# Tuning a nanobody against methionyl-tRNA formyltransferase

This site mixes acidic and basic side chains with methionines, leucines and exposed backbone, spread over strands, loops and a little helix. A binder has to repay the cost of stripping water from those polar groups while also fitting the greasy ones. The target is a Bacillota methionyl-tRNA formyltransferase, possibly just one domain of it, and the binder is a nanobody. Every structure and binding outcome here is computed, and none is measured.

Target sequence: MNIEIEPLFTERVDFDTFSKSDLRAVKIVNCEEVPKSSKLLKFTLDDGTNDERIILSGIKEFYRPEELIGKNVIAILNLPPRNMMGMESNGMLLSFECKVDGKEIVKLSFIDDGVIPGSKLY

Starting nanobody: DVQLVESGGGLVQPGGSLRLSCAASGDISSFKSVGWYRQAPGKQRELVATIYRTGGTWYADSVKGRFTISRDNAKNTVYLQMNSLRPEDTAVYYCNALVGSPNDDREDYWGQGTLVTVSS

The predicted pose of the binder on its target:
């Protein structure tokens, strides 16, 4: 069994640069397949505001939508918006990746149910 | 779309060296990773080496110390330097590029392969 994990950093980052990433707990309120996409799931997220946040993520092959609803995950919220399949995606869900025998393994950053949506990760 | 073209395969004696090239039509400095896979007759494809956007590298145990992956961003090309070649390294070698964010719009692209034969 060959396990590929990306090597640890080669460059250090200062705290001010790290702090510019707006990392938050978000709750998955809804998750659905994207029509005509083999890779995308559409997430409707509670980010602690009154507005629903939409993020698209190419993790369909790793998860069924129904197992994700109600879970809390970590997201970066301040990436520039992206248009994907005619929808605006605002942020990115964080996940862990490796390969086992050349096959990609992807796991979302699930967090404790007690974390309040919108809480900032430091 | 990204197109990948491998070259540099051939016949070589045990103990010899070859350098494989993977030329990309896109800007490889923006790719998440570029990897070399190989597939010997009757066997499953296996990952051999990876170079990441950060410059980090990974090698399968079977090639560690003998193979070196590198890239030249100006030429949009990734290389696999293969030294101390053994008959068991005989395979078709494929370049694979993983483009886009890991959990956004992930796409992977494959080249056509280049044959490496290590034989007396």
């Amino acid at each position: 069994m060959n396990i590929e994990i990306e090597p640890l950093f080669t460059e250090r980052v200062d705290f001010d640069t790290f702090s510019k990433s707006d990392l938050r707990a978000v709750k998955i309120v809804n998750c659905e397949e994207v029509p005509k996409s083999s890779k995308l799931l559409k997430f409707t997220l509670d980010d602690g505001t009154n507005d629903e946040r939409i993020i698209l993520s190419g993790i369909k092959e790793f998860y069924r939508p129904e197992e994700l609803i109600g879970k809390n995950v970590i997201a970066i919220l301040n990436l520039p918006p992206r248009n994907m399949m005619g929808m605006e995606s605002n942020g990115m869900l964080l996940s862990f990746e490796c390969k086992v025998d050349g096959k990609e393994i992807v796991k979302l950053s699930f967090i404790d149910d007690g974390v309040i949506p919108g809480s900032k990760l430091y | 779309d990204v197109q990948l073209v491998e070259s540099g395969g051939g016949l070589v004696q045990p103990g010899g060296s070859l350098r494989l090239s993977c030329a990309a039509s896109g800007d490889i400095s923006s790719f998440k990773s570029v990897g070399w896979y190989r597939q010997a007759p009757g066997k499953q494809r296996e990952l051999v080496a990876t170079i990441y956007r950060t410059g980090g590298t990974w090698y399968a145990d079977s090639v560690k110390g003998r193979f070196t992956i590198s890239r030249d961003n100006a030429k949009n090309t990734v290389y696999l330097q293969m030294n101390s070649l053994r008959p068991e390294d005989t395979a078709v070698y494929y370049c694979n590029a993983l483009v886009g964010s890991p959990n956004d719009d992930r796409e992977d692209y494959w080249g056509q392969g280049t044959l490496v034969t290590v034989s007396s």

Numbering runs sequentially along each chain, without an antibody scheme. In the starting model, the nanobody's CDR2 lies along the target's Ile3 to Pro7, while CDR3 reaches the region around target Gly58. Each variant is built on the running best and compared with it.

## p.Tyr52Leu/p.Asn103Arg/p.Arg106Lys

With these mutations introduced, predicted affinity falls sharply. Beforehand, binder Tyr52 hydrogen-bonds to target Glu4, Asn103 bonds to target Ser57, Gly58, Leu93 and Ser95, and Arg106 pairs with target Glu61 and Glu104. The variant has no reliable placement, so the blame cannot be divided.

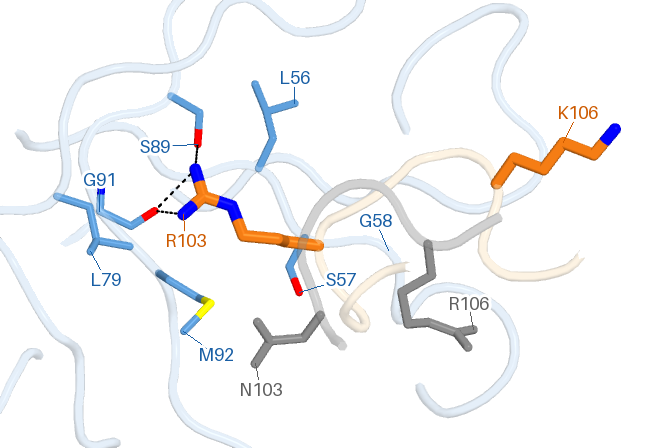
The p.Asn103Arg/p.Arg106Lys sites near target Ser57, Gly58 and Met92, with old side chains gray, new ones orange and target residues blue. Only one of the repeated predictions is pictured each time, with dashes for its possible hydrogen bonds; the discussion ignores those that don't recur across predictions.

## p.Asn96Tyr/p.Asp108Glu

Against the target, this pair makes for an essentially unchanged binder in the prediction. Both CDR3 residues start with only glancing contacts. Tyr96 gains a hydrogen bond to target Lys99, but Glu108 sits near the like charge of target Glu104. The effects may cancel, or both may be small.

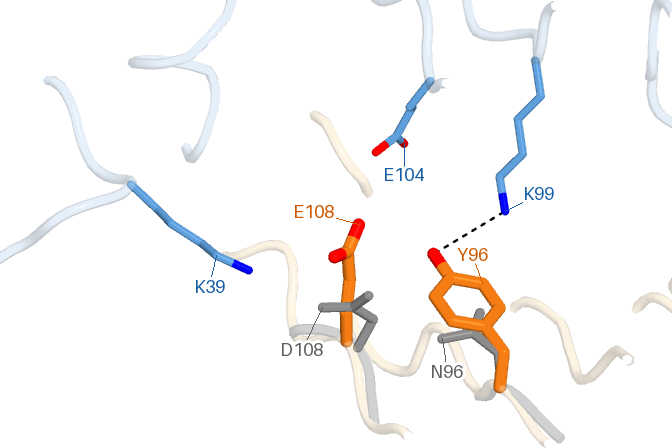
The p.Asn96Tyr/p.Asp108Glu sites with target Lys39, Lys99 and Glu104.

## p.Asp105Phe

This variant's predicted engagement with the target remains steady. In CDR3, Asp105 only grazes target Met84, whereas the phenylalanine leans on target Leu40. The pairing is chemically sensible but brings no evident gain.

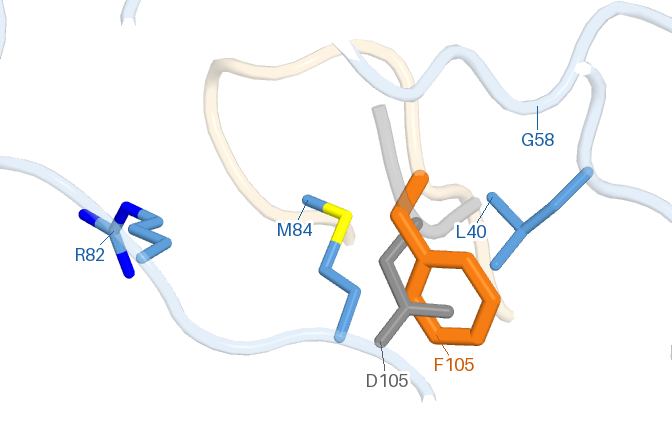
The p.Asp105Phe site with target Leu40, Arg82 and Met84.

## p.Thr50Val/p.Asp105Gln

Edited this way, the nanobody is expected to bind about as strongly. In CDR2, Val50 still touches target Glu4 but lacks the threonine's hydrogen bond, while Gln105 reaches target Leu40. That hydrogen bond looks dispensable, unless the glutamine compensates.

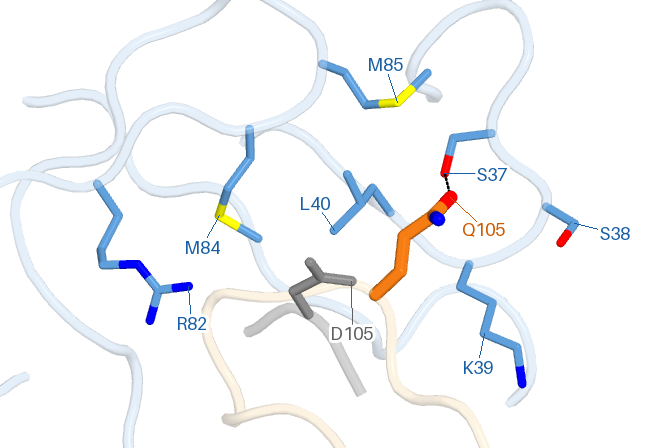
The p.Asp105Gln site with target Lys39, Leu40 and Met84.

## p.Thr54Ser

With p.Thr54Ser introduced, computed affinity holds steady. This CDR2 residue trades its hydrogen bond to target Glu6 for one from its backbone to target Thr10, apparently an even exchange.

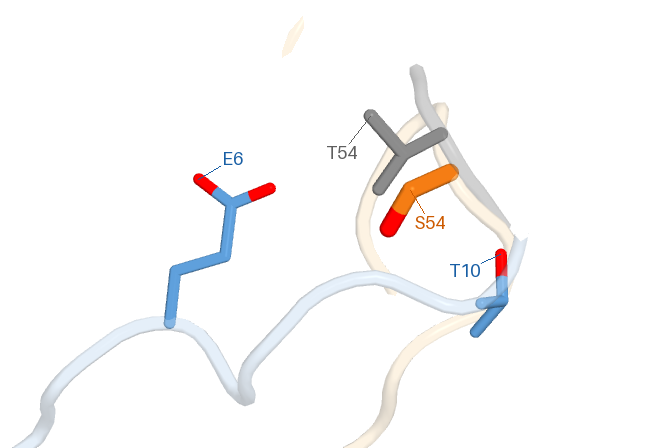
The p.Thr54Ser site with target Glu6 and Thr10.

## p.Ser101Lys/p.Asn103Ile/p.Arg106Leu

These CDR3 mutations make for a much worse predicted binder, with no dependable docking. Isoleucine cannot reproduce Asn103's side-chain hydrogen bonds, and leucine cannot form Arg106's salt bridges. Lys101 also puts positive charge where serine skims target Arg82. Any of these could contribute.

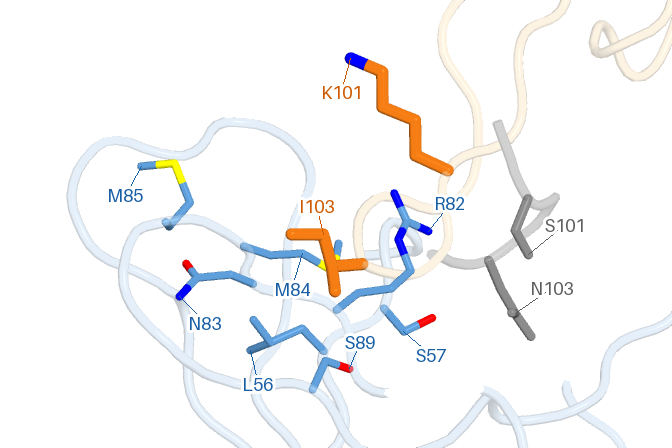
The p.Ser101Lys/p.Asn103Ile sites near target Ser57, Arg82 and Met84, with the variant laid onto the earlier design's pose.

## p.Tyr52Phe/p.Thr54Ser

Predicted engagement intensifies, and this variant becomes the running best. Phe52 gives up the tyrosine's hydrogen bond to target Glu4 and lies against Glu4, Glu6 and Pro7, while Ser54 keeps the bond to Glu6. Since p.Thr54Ser alone is neutral, the gain probably comes from the phenylalanine or the pairing. The ring seems to matter more than its hydroxyl.

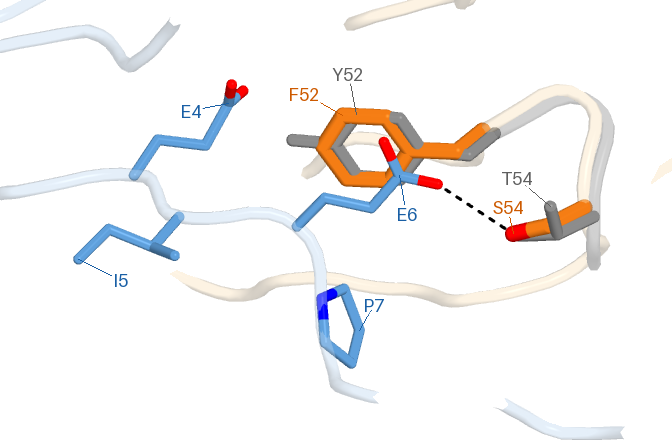
The p.Tyr52Phe/p.Thr54Ser sites with target Glu4, Glu6 and Pro7.

## p.Asn96Asp

With this mutation, the nanobody is expected to bind about as strongly. Asp96 turns a marginal contact with target Lys99 into a salt bridge, but the backbones of binder Asn103 and Asp104 lose their bonds to target Ser57 and Gly58. As with tyrosine here, engaging Lys99 yields no net benefit.

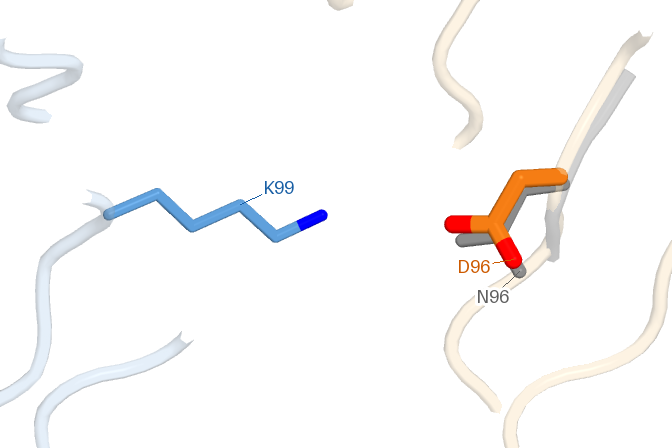
The p.Asn96Asp site with target Lys99.

## p.Phe52Gly/p.Trp58Asn

With both mutations introduced, predicted affinity drops steeply, and no convincing complex forms. They remove CDR2's two rings: Phe52, and Trp58, which covers target Asn2 to Glu4 and hydrogen-bonds to the Ile3 backbone. Glycine and asparagine probably leave too little surface to hold this stretch.

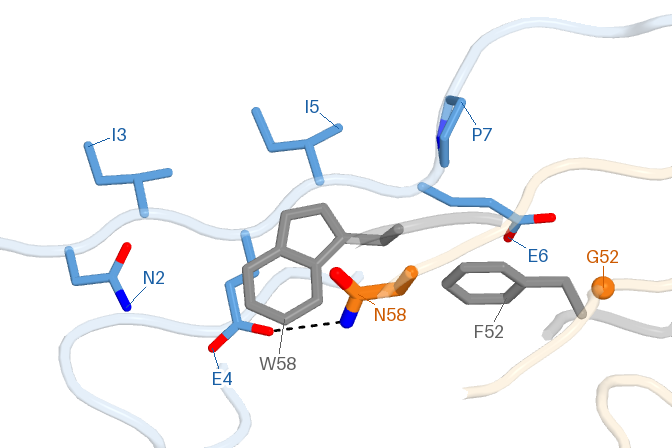
The p.Phe52Gly/p.Trp58Asn sites along target Asn2 to Pro7.

## p.Ser101Pro/p.Pro102Ala/p.Asp105Phe

This trio makes for a better predicted binder and becomes the running best. Pro101, like the serine, makes little contact. Where Pro102 simply rests on target Glu97, Ala102 uses its backbone to bond to target Gly58 and Glu97, and it touches Val106. Residue 105 extends from target Leu40 to Leu56, Arg82, Met84 and Ser89, although Ser54 loses its bond to target Glu6.

Replacing proline frees a backbone NH, and the reshaped loop may seat the ring better. Still, p.Asp105Phe alone is neutral in the starting design, and no single mutation can claim the gain.

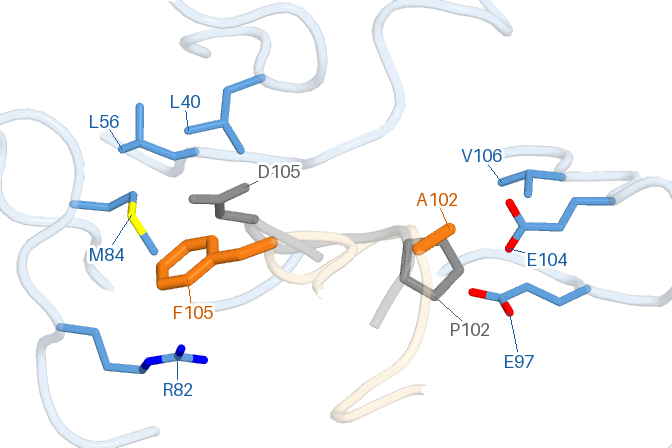
The p.Pro102Ala/p.Asp105Phe sites with target Leu40, Met84, Glu97 and Val106.

## p.Lys32Pro

Predicted engagement fades dramatically. CDR1's Lys32 forms a salt bridge with target Glu97, while proline makes no lasting contact. Binder Arg106 picks up Glu97, but Ala102 loses both backbone bonds. The lysine may help position CDR3, though proline could also distort CDR1.

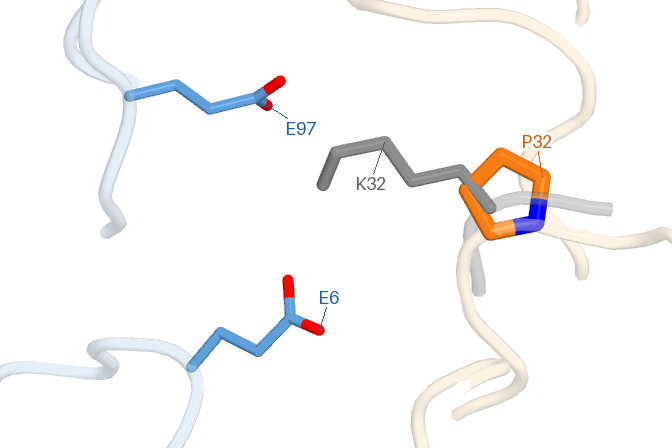
The p.Lys32Pro site with target Glu6 and Glu97.

## p.Asn103Ser

So edited, the nanobody is predicted to bind more strongly, giving a new running best. Serine keeps the hydrogen bonds to target Ser57, Ser95 and the Leu93 backbone with less bulk. Binder Pro101 now settles against target Met92, previously contacted by the asparagine, while Phe105 leaves target Leu40. A smaller polar group plausibly fits this spot more comfortably.

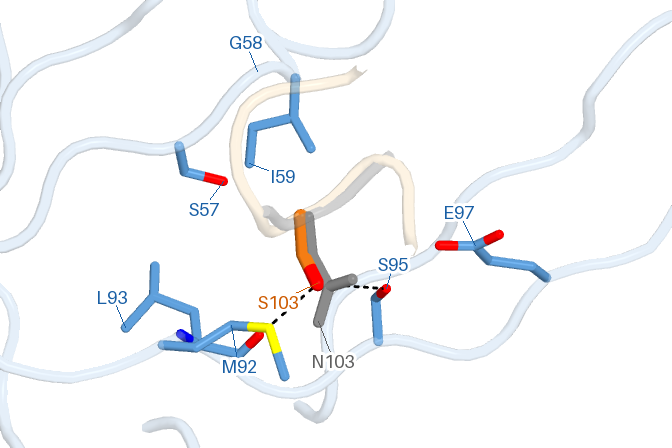
The p.Asn103Ser site with target Ser57, Met92, Leu93 and Ser95.

## p.Trp58Ile/p.Ala102Ile

With these isoleucines introduced, computed affinity falls a long way. Ile58 touches target Glu4 and Pro7 but loses the tryptophan's hold on Asn2 and Ile3, and binder Thr50 lets go of Glu4. Ile102 presses against target Glu97 and Glu104 and loses the backbone bond to Gly58. New backbone bonds from binder Ser103 and Asp104 evidently fail to compensate, and either mutation could be responsible.

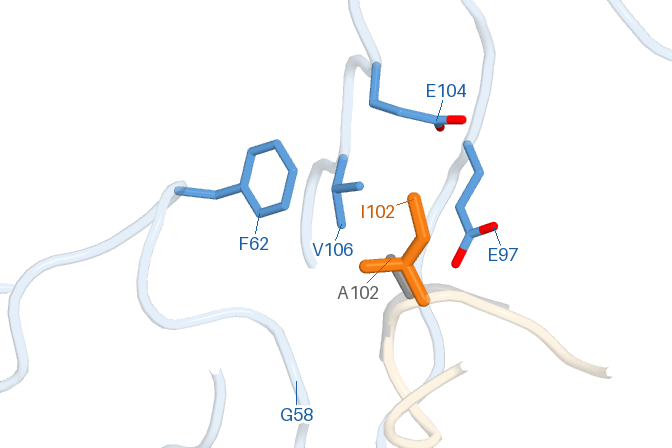
The p.Ala102Ile site with target Gly58, Glu97, Glu104 and Val106.

## p.Phe52Thr/p.Thr57Arg/p.Phe105Leu

This combination makes for a far worse predicted binder, without a trustworthy pose. It removes the rings that meet target Pro7 and Met84, and puts a long cation where CDR2's Thr57 merely brushes Pro7. Since residue 105 tolerates non-aromatic side chains in earlier designs, position 52 is the likelier culprit, but it is not isolated.

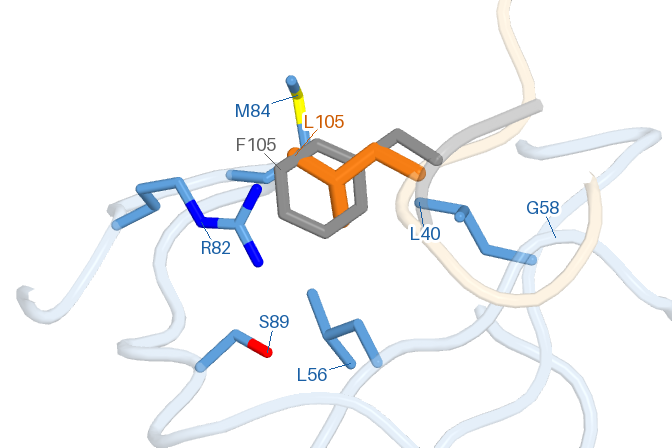
The p.Phe105Leu site with target Arg82, Met84 and Ser89.

## p.Ser103Asp

This variant's predicted engagement fades severely. Aspartate loses all of serine's hydrogen bonds and only skirts target Leu56, Met92 and nearby residues, while binder Asp108 loses its salt bridge to target Lys39. Unlike serine or asparagine, a carboxylate cannot donate a hydrogen bond to the target's Leu93 carbonyl, and burying its charge is probably costly.

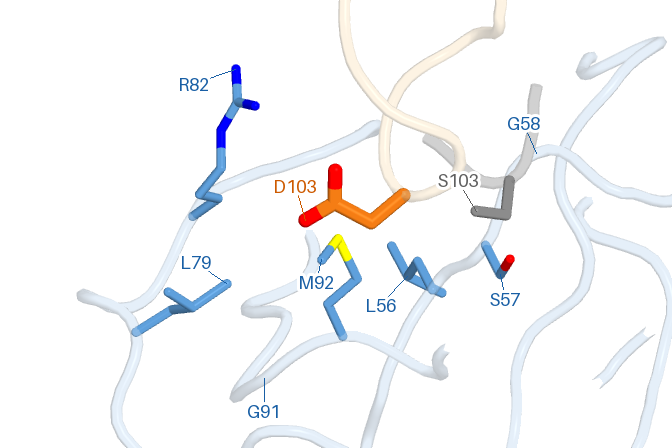
The p.Ser103Asp site with target Leu56, Ser57 and Met92, with the old binder laid onto the new pose.

## What this target wants

The overall best carries p.Tyr52Phe/p.Thr54Ser/p.Ser101Pro/p.Pro102Ala/p.Asn103Ser/p.Asp105Phe. It is predicted to bind far better than the starting nanobody, through a confidently modelled interface.

Its sequence: DVQLVESGGGLVQPGGSLRLSCAASGDISSFKSVGWYRQAPGKQRELVATIFRSGGTWYADSVKGRFTISRDNAKNTVYLQMNSLRPEDTAVYYCNALVGPASDFREDYWGQGTLVTVSS

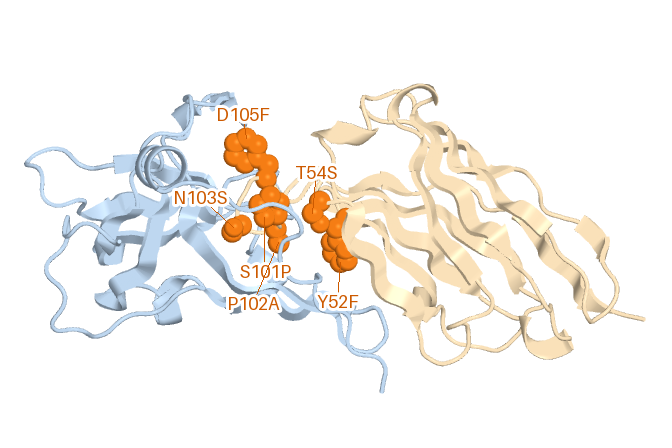
The whole final complex, with the target pale blue, the binder pale orange and side chains that differ from the start as orange spheres.

The predictions favor aromatic rings over the target's N-terminal stretch, from binder Phe52 and Trp58. In CDR3, they favor a small, neutral hydrogen-bond donor at 103, with serine the best of those tried. Pro101, Ala102 and Phe105 work as a set, offering backbone bonds near target Gly58 and nonpolar contact with Met92 and Met84.

The favored design also keeps complementary charges: binder Lys32 against target Glu97, Asp104 against target Arg82, and Arg106 against target Glu61 and Glu104. Only Lys32 is tested alone. Binder positions 50, 54 and 96 appear more forgiving.

The clearest things to avoid are aspartate at 103 and proline at 32. Losing either CDR2 ring, replacing Arg106, or putting arginine or isoleucine at 103 or isoleucine at 102 also accompanies much weaker predicted binding, though always alongside other mutations.